Interviewer: How does the starting nanobody sit on its target, the immunity protein Imm1 from Micromonosporaceae?

The target is: MTEIVWGGGAGESAFVTAASVRSVLVELDRSAVAFPFIAEVVIENGDSLGIALGRVKSVLNFVSASKKPPYLASEGRSPAAGDGVVRFDYFGSATEFPSWQEIPMSDAMDAVCNFVATGVRPDSVAWTEV

The starting design is: QLQLVESGGGLVQAGGSMRLSCAASGTSFLPKVGWHRQAPGKQRELVARIIIIATSYDDSVKGRFTISRDNTKNTVYLQMNSLKVEDTAVYYCAAVEGYRPRGSADYFDYWGQGTQVTVSS

The two are predicted to dock like this:
């Protein structure tokens, strides 16, 4: 059973399927516009994909069920700008992500949908070991 | 089962630097780790957190403390620079093993025993 988890403390979650995950992501993304946050998508085998919502661009992080390295971060095409970080709420804490991780939101959502449908880390995203 | 061991604490003069280490053993690895501290008479507070590469810091330490990870050693570090007397506390590392439906960023399943940091004036 695939689950998407977000929010702080008590947490919020929803079970999703390949058929439902995009509509859930779109709804969460809309709700995140006022206060951008990270959601975690966990598939049945325990692999997880974190996705940033509420902005035009997103970041992705992947951790296998084993929790063993390598840990993988999305790598965008654009060079870093500004102070080199973007900020999202990560379960109640303002959290800085390297701006080089940023990818278009549409690419991030497509990647999550692919992940849920196949159970495999999406290859449509360039990944950097971190 | 995950076991966490902090090291690197001790006595240091104000303005000095110190690096704490948190080593994990057992079958688990440390994608999500936080450093907390508890000063005498105060509540335990989150100081710094690393989740994969993403970091968060308490305002009182931002710019002075840096959290980092060495995946090859399954070890997380807290580099503490420009130390102040008010940084005196027992420092604990904490980790989440796996990600669950309640996956709060401030929730930690496992705690080390702590290491004392004392900053003298």
């Amino acid at each position: 059973m695939t689950e998407i988890v977000w929010g702080g403390g008590a947490g919020e979650s929803a079970f999703v399927t390949a058929a439902s995950v995009r509509s859930v992501l779109v709804e969460l993304d809309r709700s995140a516009v006022a206060f951008p946050f990270i959601a975690e998508v966990v598939i049945e085998n325990g692999d997880s994909l974190g996705i940033a919502l509420g902005r035009v661009k997103s970041v992705l992080n992947f951790v296998s069920a084993s929790k063993k390295p390598p840990y993988l971060a999305s790598e965008g095409r654009s060079p870093a700008a500004g102070d080199g970080v973007v900020r999202f709420d990560y379960f109640g804490s303002a959290t800085e992500f390297p701006s080089w991780q940023e990818i278009p939101m549409s690419d991030a959502m497509d990647a999550v949908c692919n992940f849920v449908a196949t159970g495999v880390r999406p290859d449509s995203v360039a990944w950097t070991e971190v | 089962q995950l076991q966490l061991v902090e090291s690197g604490g001790g006595l240091v003069q104000a303005g000095g630097s110190m690096r704490l280490s948190c080593a994990a053993s057992g079958t688990s690895f440390l994608p999500k780790v936080g450093w907390h501290r508890q000063a005498p008479g105060k509540q335990r507070e989150l100081v710094a957190r690393i989740i994969i590469i993403a970091t968060s810091y308490d305002d009182s330490v931002k710019g002075r403390f840096t959290i980092s990870r060495d995946n090859t050693k399954n070890t997380v570090y807290l580099q503490m620079n420009s130390l102040k007397v008010e940084d005196t506390a027992v420092y604990y590392c904490a980790a989440v093993e796996g990600y669950r439906p309640r996956g709060s960023a401030d929730y930690f399943d496992y705690w080390g025993q702590g290491t004392q940091v004392t900053v003298s004036s």

Designer: Mostly through CDR2, where binder I51, I52, I53 and A54 lie against a largely hydrophobic surface including target V63, Y71, Y90, F97 and W100. CDR1 adds P31 against target Y71, and CDR3 reaches target E40 and F91. Numbering is sequential along each chain, with no antibody scheme. All structures and binding outcomes here are predictions, with no measurements behind them.

Interviewer: What's the effect of I52->T on binding?

Designer: Negative, and strongly so in the prediction. Binder I52 nestles against target N61, V63 and Y71, whereas the threonine variant has no reliable pose. A smaller, polar side chain probably suits that patch poorly.

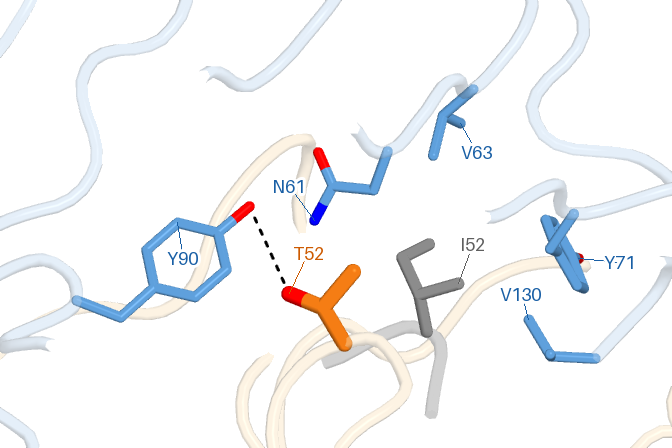
I52->T beside target N61, V63 and Y71, with the old side chain gray, the new one orange and target residues blue. The close-ups each come from a single predicted structure, whose polar contacts are dashed; the text follows the consensus of the predictions, so the two can differ.

Interviewer: Is F29->I + L30->R a gain-of-binding variant?

Designer: No, it loses much of its predicted binding. Both original residues only graze target Y71, with binder F29 also brushing target K67 and P69. The variant cannot be placed confidently. Such light contacts don't explain the loss, and neither mutation can be blamed alone.

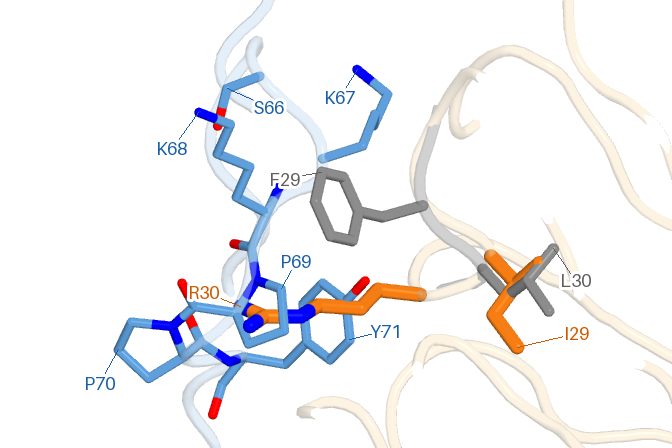
F29->I + L30->R overlaid on the incumbent's pose, near target K67, P69 and Y71.

Interviewer: Does A54->Y + T55->Y bind less or more avidly than the incumbent, the best design so far?

Designer: Less avidly, by prediction. Binder A54 rests on target F97, and binder T55 makes a backbone-to-backbone hydrogen bond with target E96. Two large rings may crowd this close approach, though the variant's pose is uncertain.

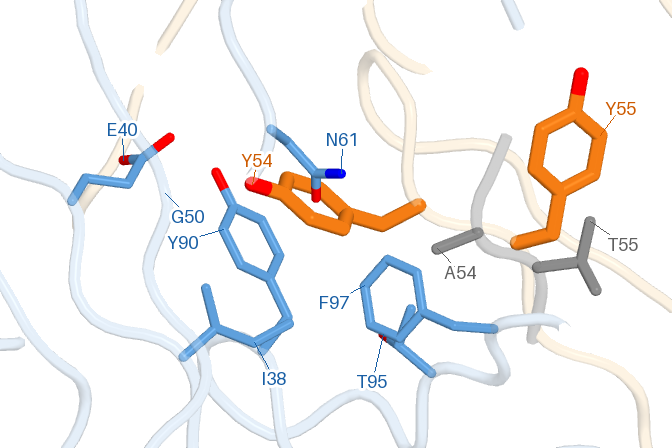
A54->Y + T55->Y with target Y90, T95 and F97.

Interviewer: Does P101->H strengthen or weaken the complex?

Designer: It greatly weakens the modelled complex, leaving no dependable pose. Binder P101 only skims target V5, so contact explains little. Proline restricts the backbone and may hold CDR3 in a useful shape.

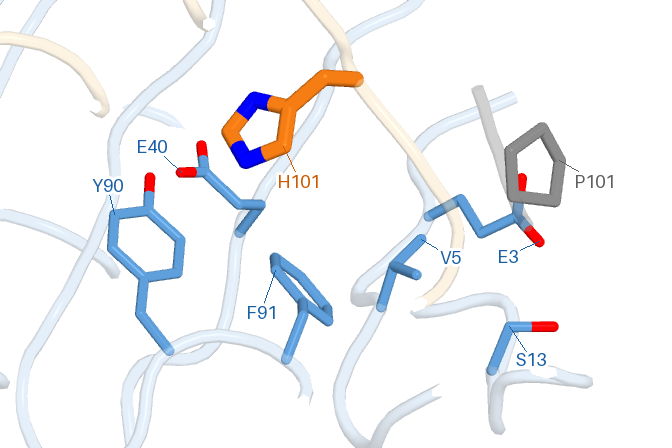
P101->H overlaid on the incumbent's pose, near target V5, E40 and F91.

Interviewer: What happens to binding with S56->Q?

Designer: It is expected to fall sharply. Binder S56 hydrogen-bonds to the backbone of target A94. Glutamine is also polar but may be too long to make that bond, and no clear pose emerges.

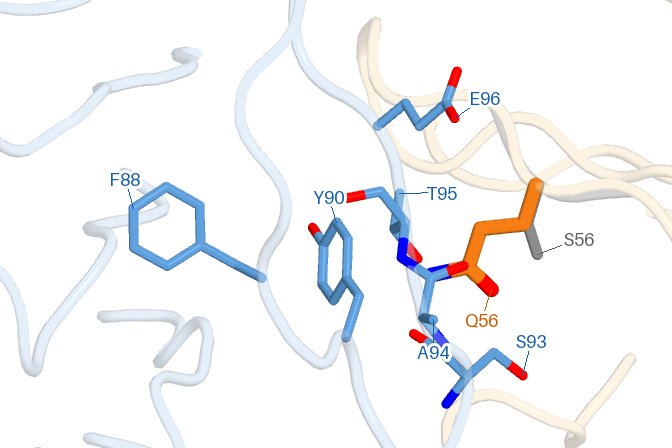
S56->Q overlaid on the incumbent's pose, near target S93, A94 and T95.

Interviewer: What's the effect of A54->F?

Designer: Strongly negative for predicted binding. The alanine's methyl group fits against target F97, where a phenyl ring probably lacks room. The variant's placement is unresolved.

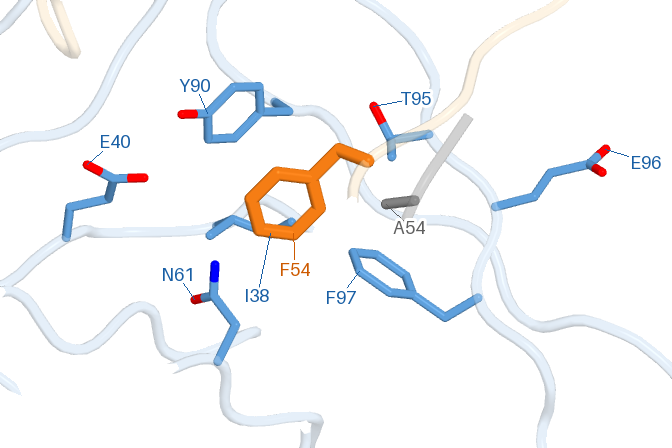
A54->F with target N61, Y90 and F97.

Interviewer: Should A54->L + S104->R count as a gain of binding?

Designer: No, the computed loss is large, with no trustworthy pose. Leucine adds bulk beside target F97, while arginine replaces a serine that lightly touches target G8, G9 and F91. Either could be responsible.

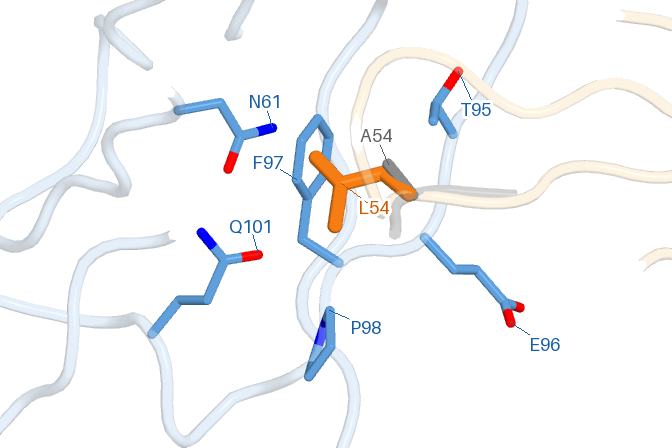
A54->L overlaid on the incumbent's pose, near target E96, F97 and P98.

Interviewer: Does A54->Y alone bind less or more avidly than the incumbent?

Designer: Far less avidly, the prediction says, and again without a settled pose. Crowding near target F97 would fit every substitution so far at this position. Why the loss is milder alongside T55->Y is unexplained.

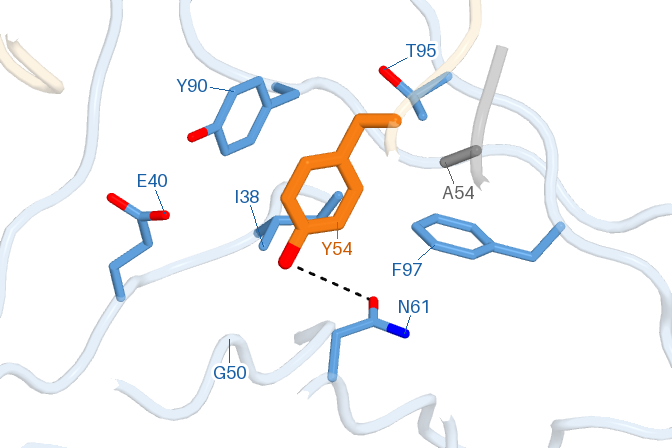
A54->Y with target E40, Y90 and F97.

Interviewer: Does T55->S strengthen or weaken the complex?

Designer: It is predicted to weaken it severely, and the pose becomes uncertain. Serine could make the same backbone bond to target E96, so that contact is no explanation. Threonine's branched side chain may favor the extended backbone needed for pairing.

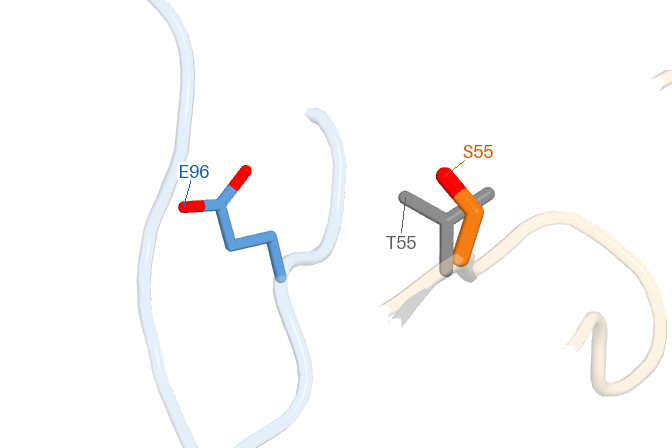
T55->S overlaid on the incumbent's pose, beside target E96.

Interviewer: What happens to binding with I51->F + A54->H?

Designer: Predicted binding drops steeply. Binder I51 and A54 lean on target Y90 and F97 respectively, but the variant has no convincing pose. Enlarging position 54 is a plausible cause, though the pair doesn't isolate it.

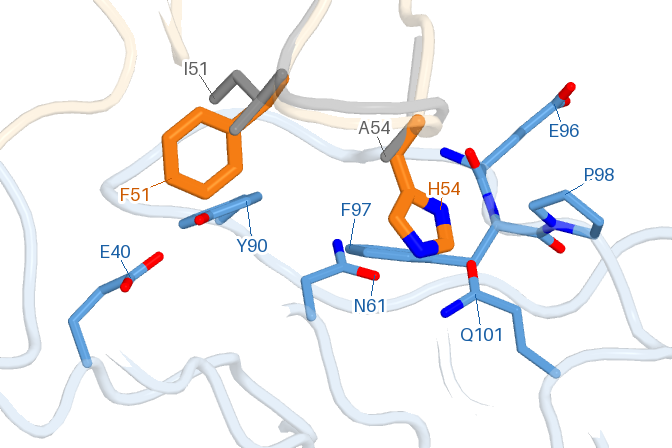
I51->F + A54->H overlaid on the incumbent's pose, near target Y90 and F97.

Interviewer: What's the effect of I52->V?

Designer: Neutral, as computed. Valine keeps the packing on target N61 and Y71 but gives up V63. It is about threonine's size, so the contrast with I52->T suggests that hydrophobic character matters more here than length.

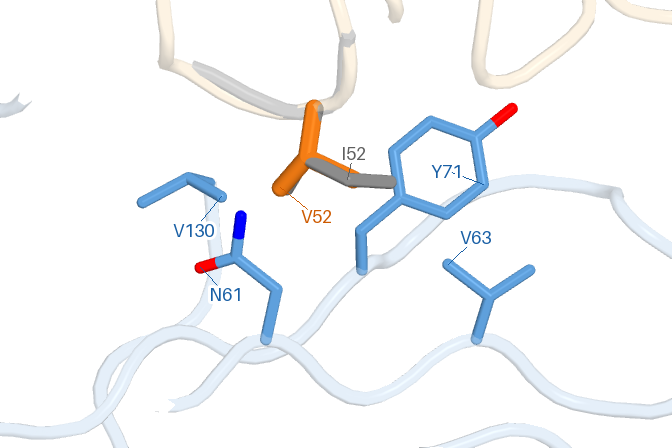
I52->V with target N61, V63 and Y71.

Interviewer: Is I51->Y a gain-of-binding variant?

Designer: No, predicted binding is about level. Tyrosine retains the contact with target Y90 and adds F97, so a ring seems to fit without bringing an advantage. The starting design remains the incumbent.

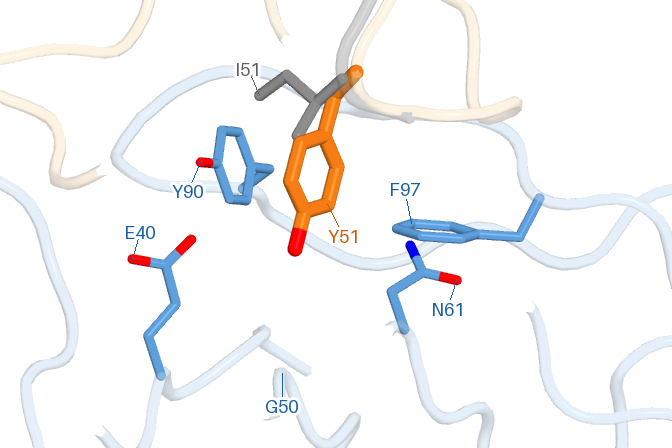
I51->Y with target Y90 and F97.

Interviewer: Does G103->E bind less or more avidly than the incumbent?

Designer: Far more avidly in the prediction, and it becomes the incumbent. The glycine has no steady target contact, and glutamate merely brushes target F91. Nearby, binder R102 gains packing on target V5, and binder A105 shifts its packing from target F91 to Y90. Replacing a flexible glycine may help organize CDR3.

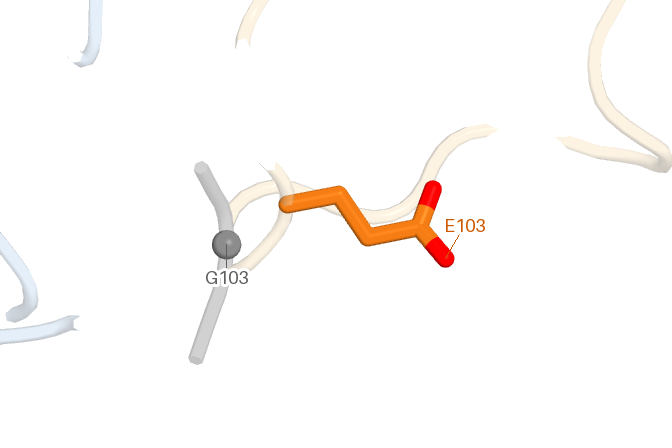
G103->E, with no target residue close enough to draw.

Interviewer: Does adding L30->S + R102->Q strengthen or weaken the complex?

Designer: It strengthens the modelled complex, and both mutations carry forward. Like leucine, serine grazes target Y71, and it also brushes target K67. Glutamine keeps the packing on target V5 but loses arginine's salt bridge to target E3. Elsewhere, binder T27 gains a hydrogen bond to target K68, while binder R69 stops packing against target Y71. CDR1 may settle better, but neither mutation earns the credit alone.

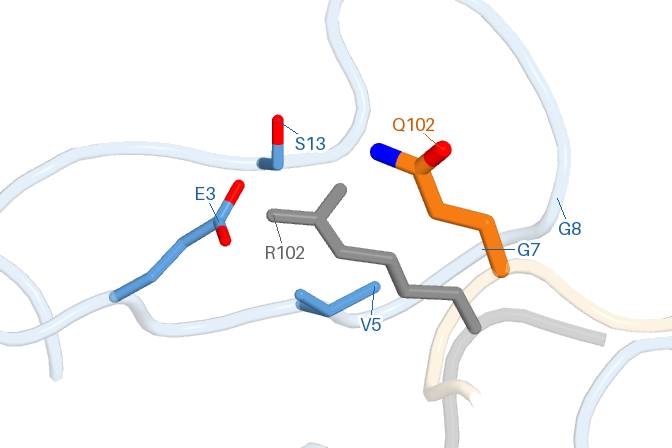
R102->Q with target E3, V5 and S13.

Interviewer: What happens to binding with R100->D?

Designer: It is expected to go up, making this the incumbent. Arginine has no lasting target contact, and aspartate scarcely reaches target F91. However, binder A54, Y99 and Q102 pick up packing on target Y90, E40 and G11 respectively. The benefit may be indirect, through the loop's shape or charge.

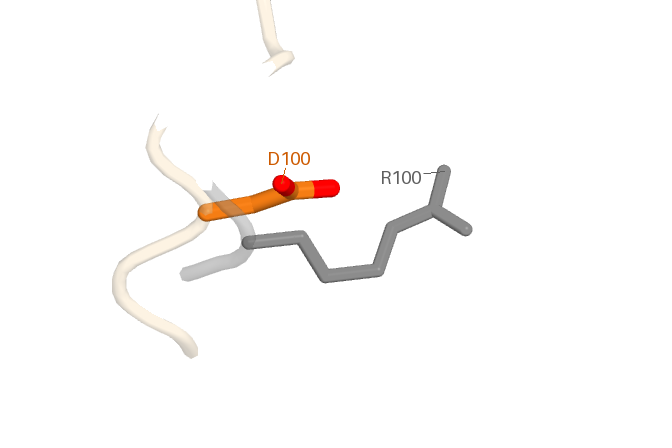
R100->D, with no target residue near enough to show.

Interviewer: What's the effect of S30->T on binding?

Designer: Neutral by prediction, so serine stays. In the current incumbent, binder S30 hydrogen-bonds to target K68, while threonine only skims target K67 and Y71. That bond appears dispensable.

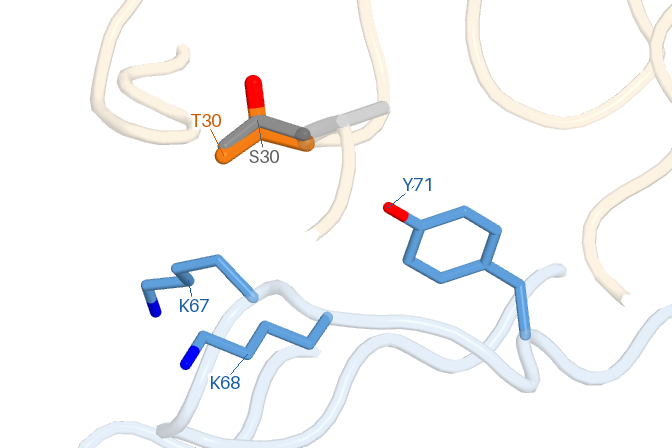
S30->T with target K67, K68 and Y71.

Interviewer: Which design ranks best overall?

Designer: The one carrying L30->S + R100->D + R102->Q + G103->E. Its predicted binding is far better than the starting design's, and its interface is modelled with confidence.

Its sequence is: QLQLVESGGGLVQAGGSMRLSCAASGTSFSPKVGWHRQAPGKQRELVARIIIIATSYDDSVKGRFTISRDNTKNTVYLQMNSLKVEDTAVYYCAAVEGYDPQESADYFDYWGQGTQVTVSS

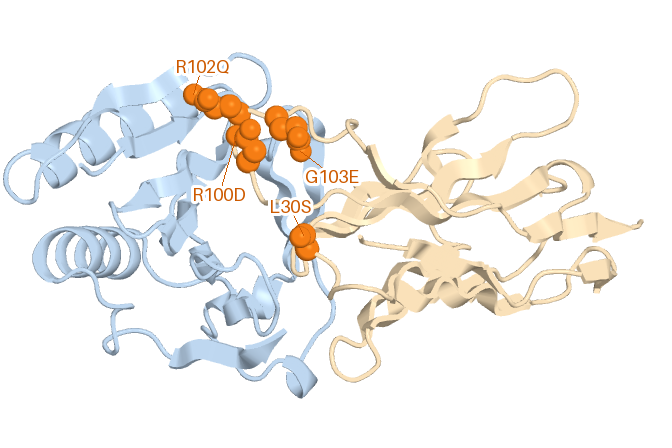
The final complex, with the target pale blue, the binder pale orange and side chains that differ from the start as orange spheres.

Interviewer: So what does this target want from a binder?

Designer: The predictions favor a closely fitting, hydrophobic CDR2. That means isoleucine or tyrosine at binder position 51 against target Y90, isoleucine or valine at 52 against target Y71, and a small alanine at 54 against target F97. Binder I53 covers target P98, W100 and V130, though no variant tests it. Binder T55 and S56 supply hydrogen bonds to the target's backbone.

Around that core, they favor a CDR1 that hydrogen-bonds to target K68, with serine or threonine acceptable at binder position 30. The preferred CDR3 keeps Y99 and P101 against target E40 and carries D100, Q102 and E103, whose acidic side chains seem to help indirectly. The binder changes to avoid are bulk at 54, a polar residue at 52, serine at 55, glutamine at 56 and histidine in place of P101.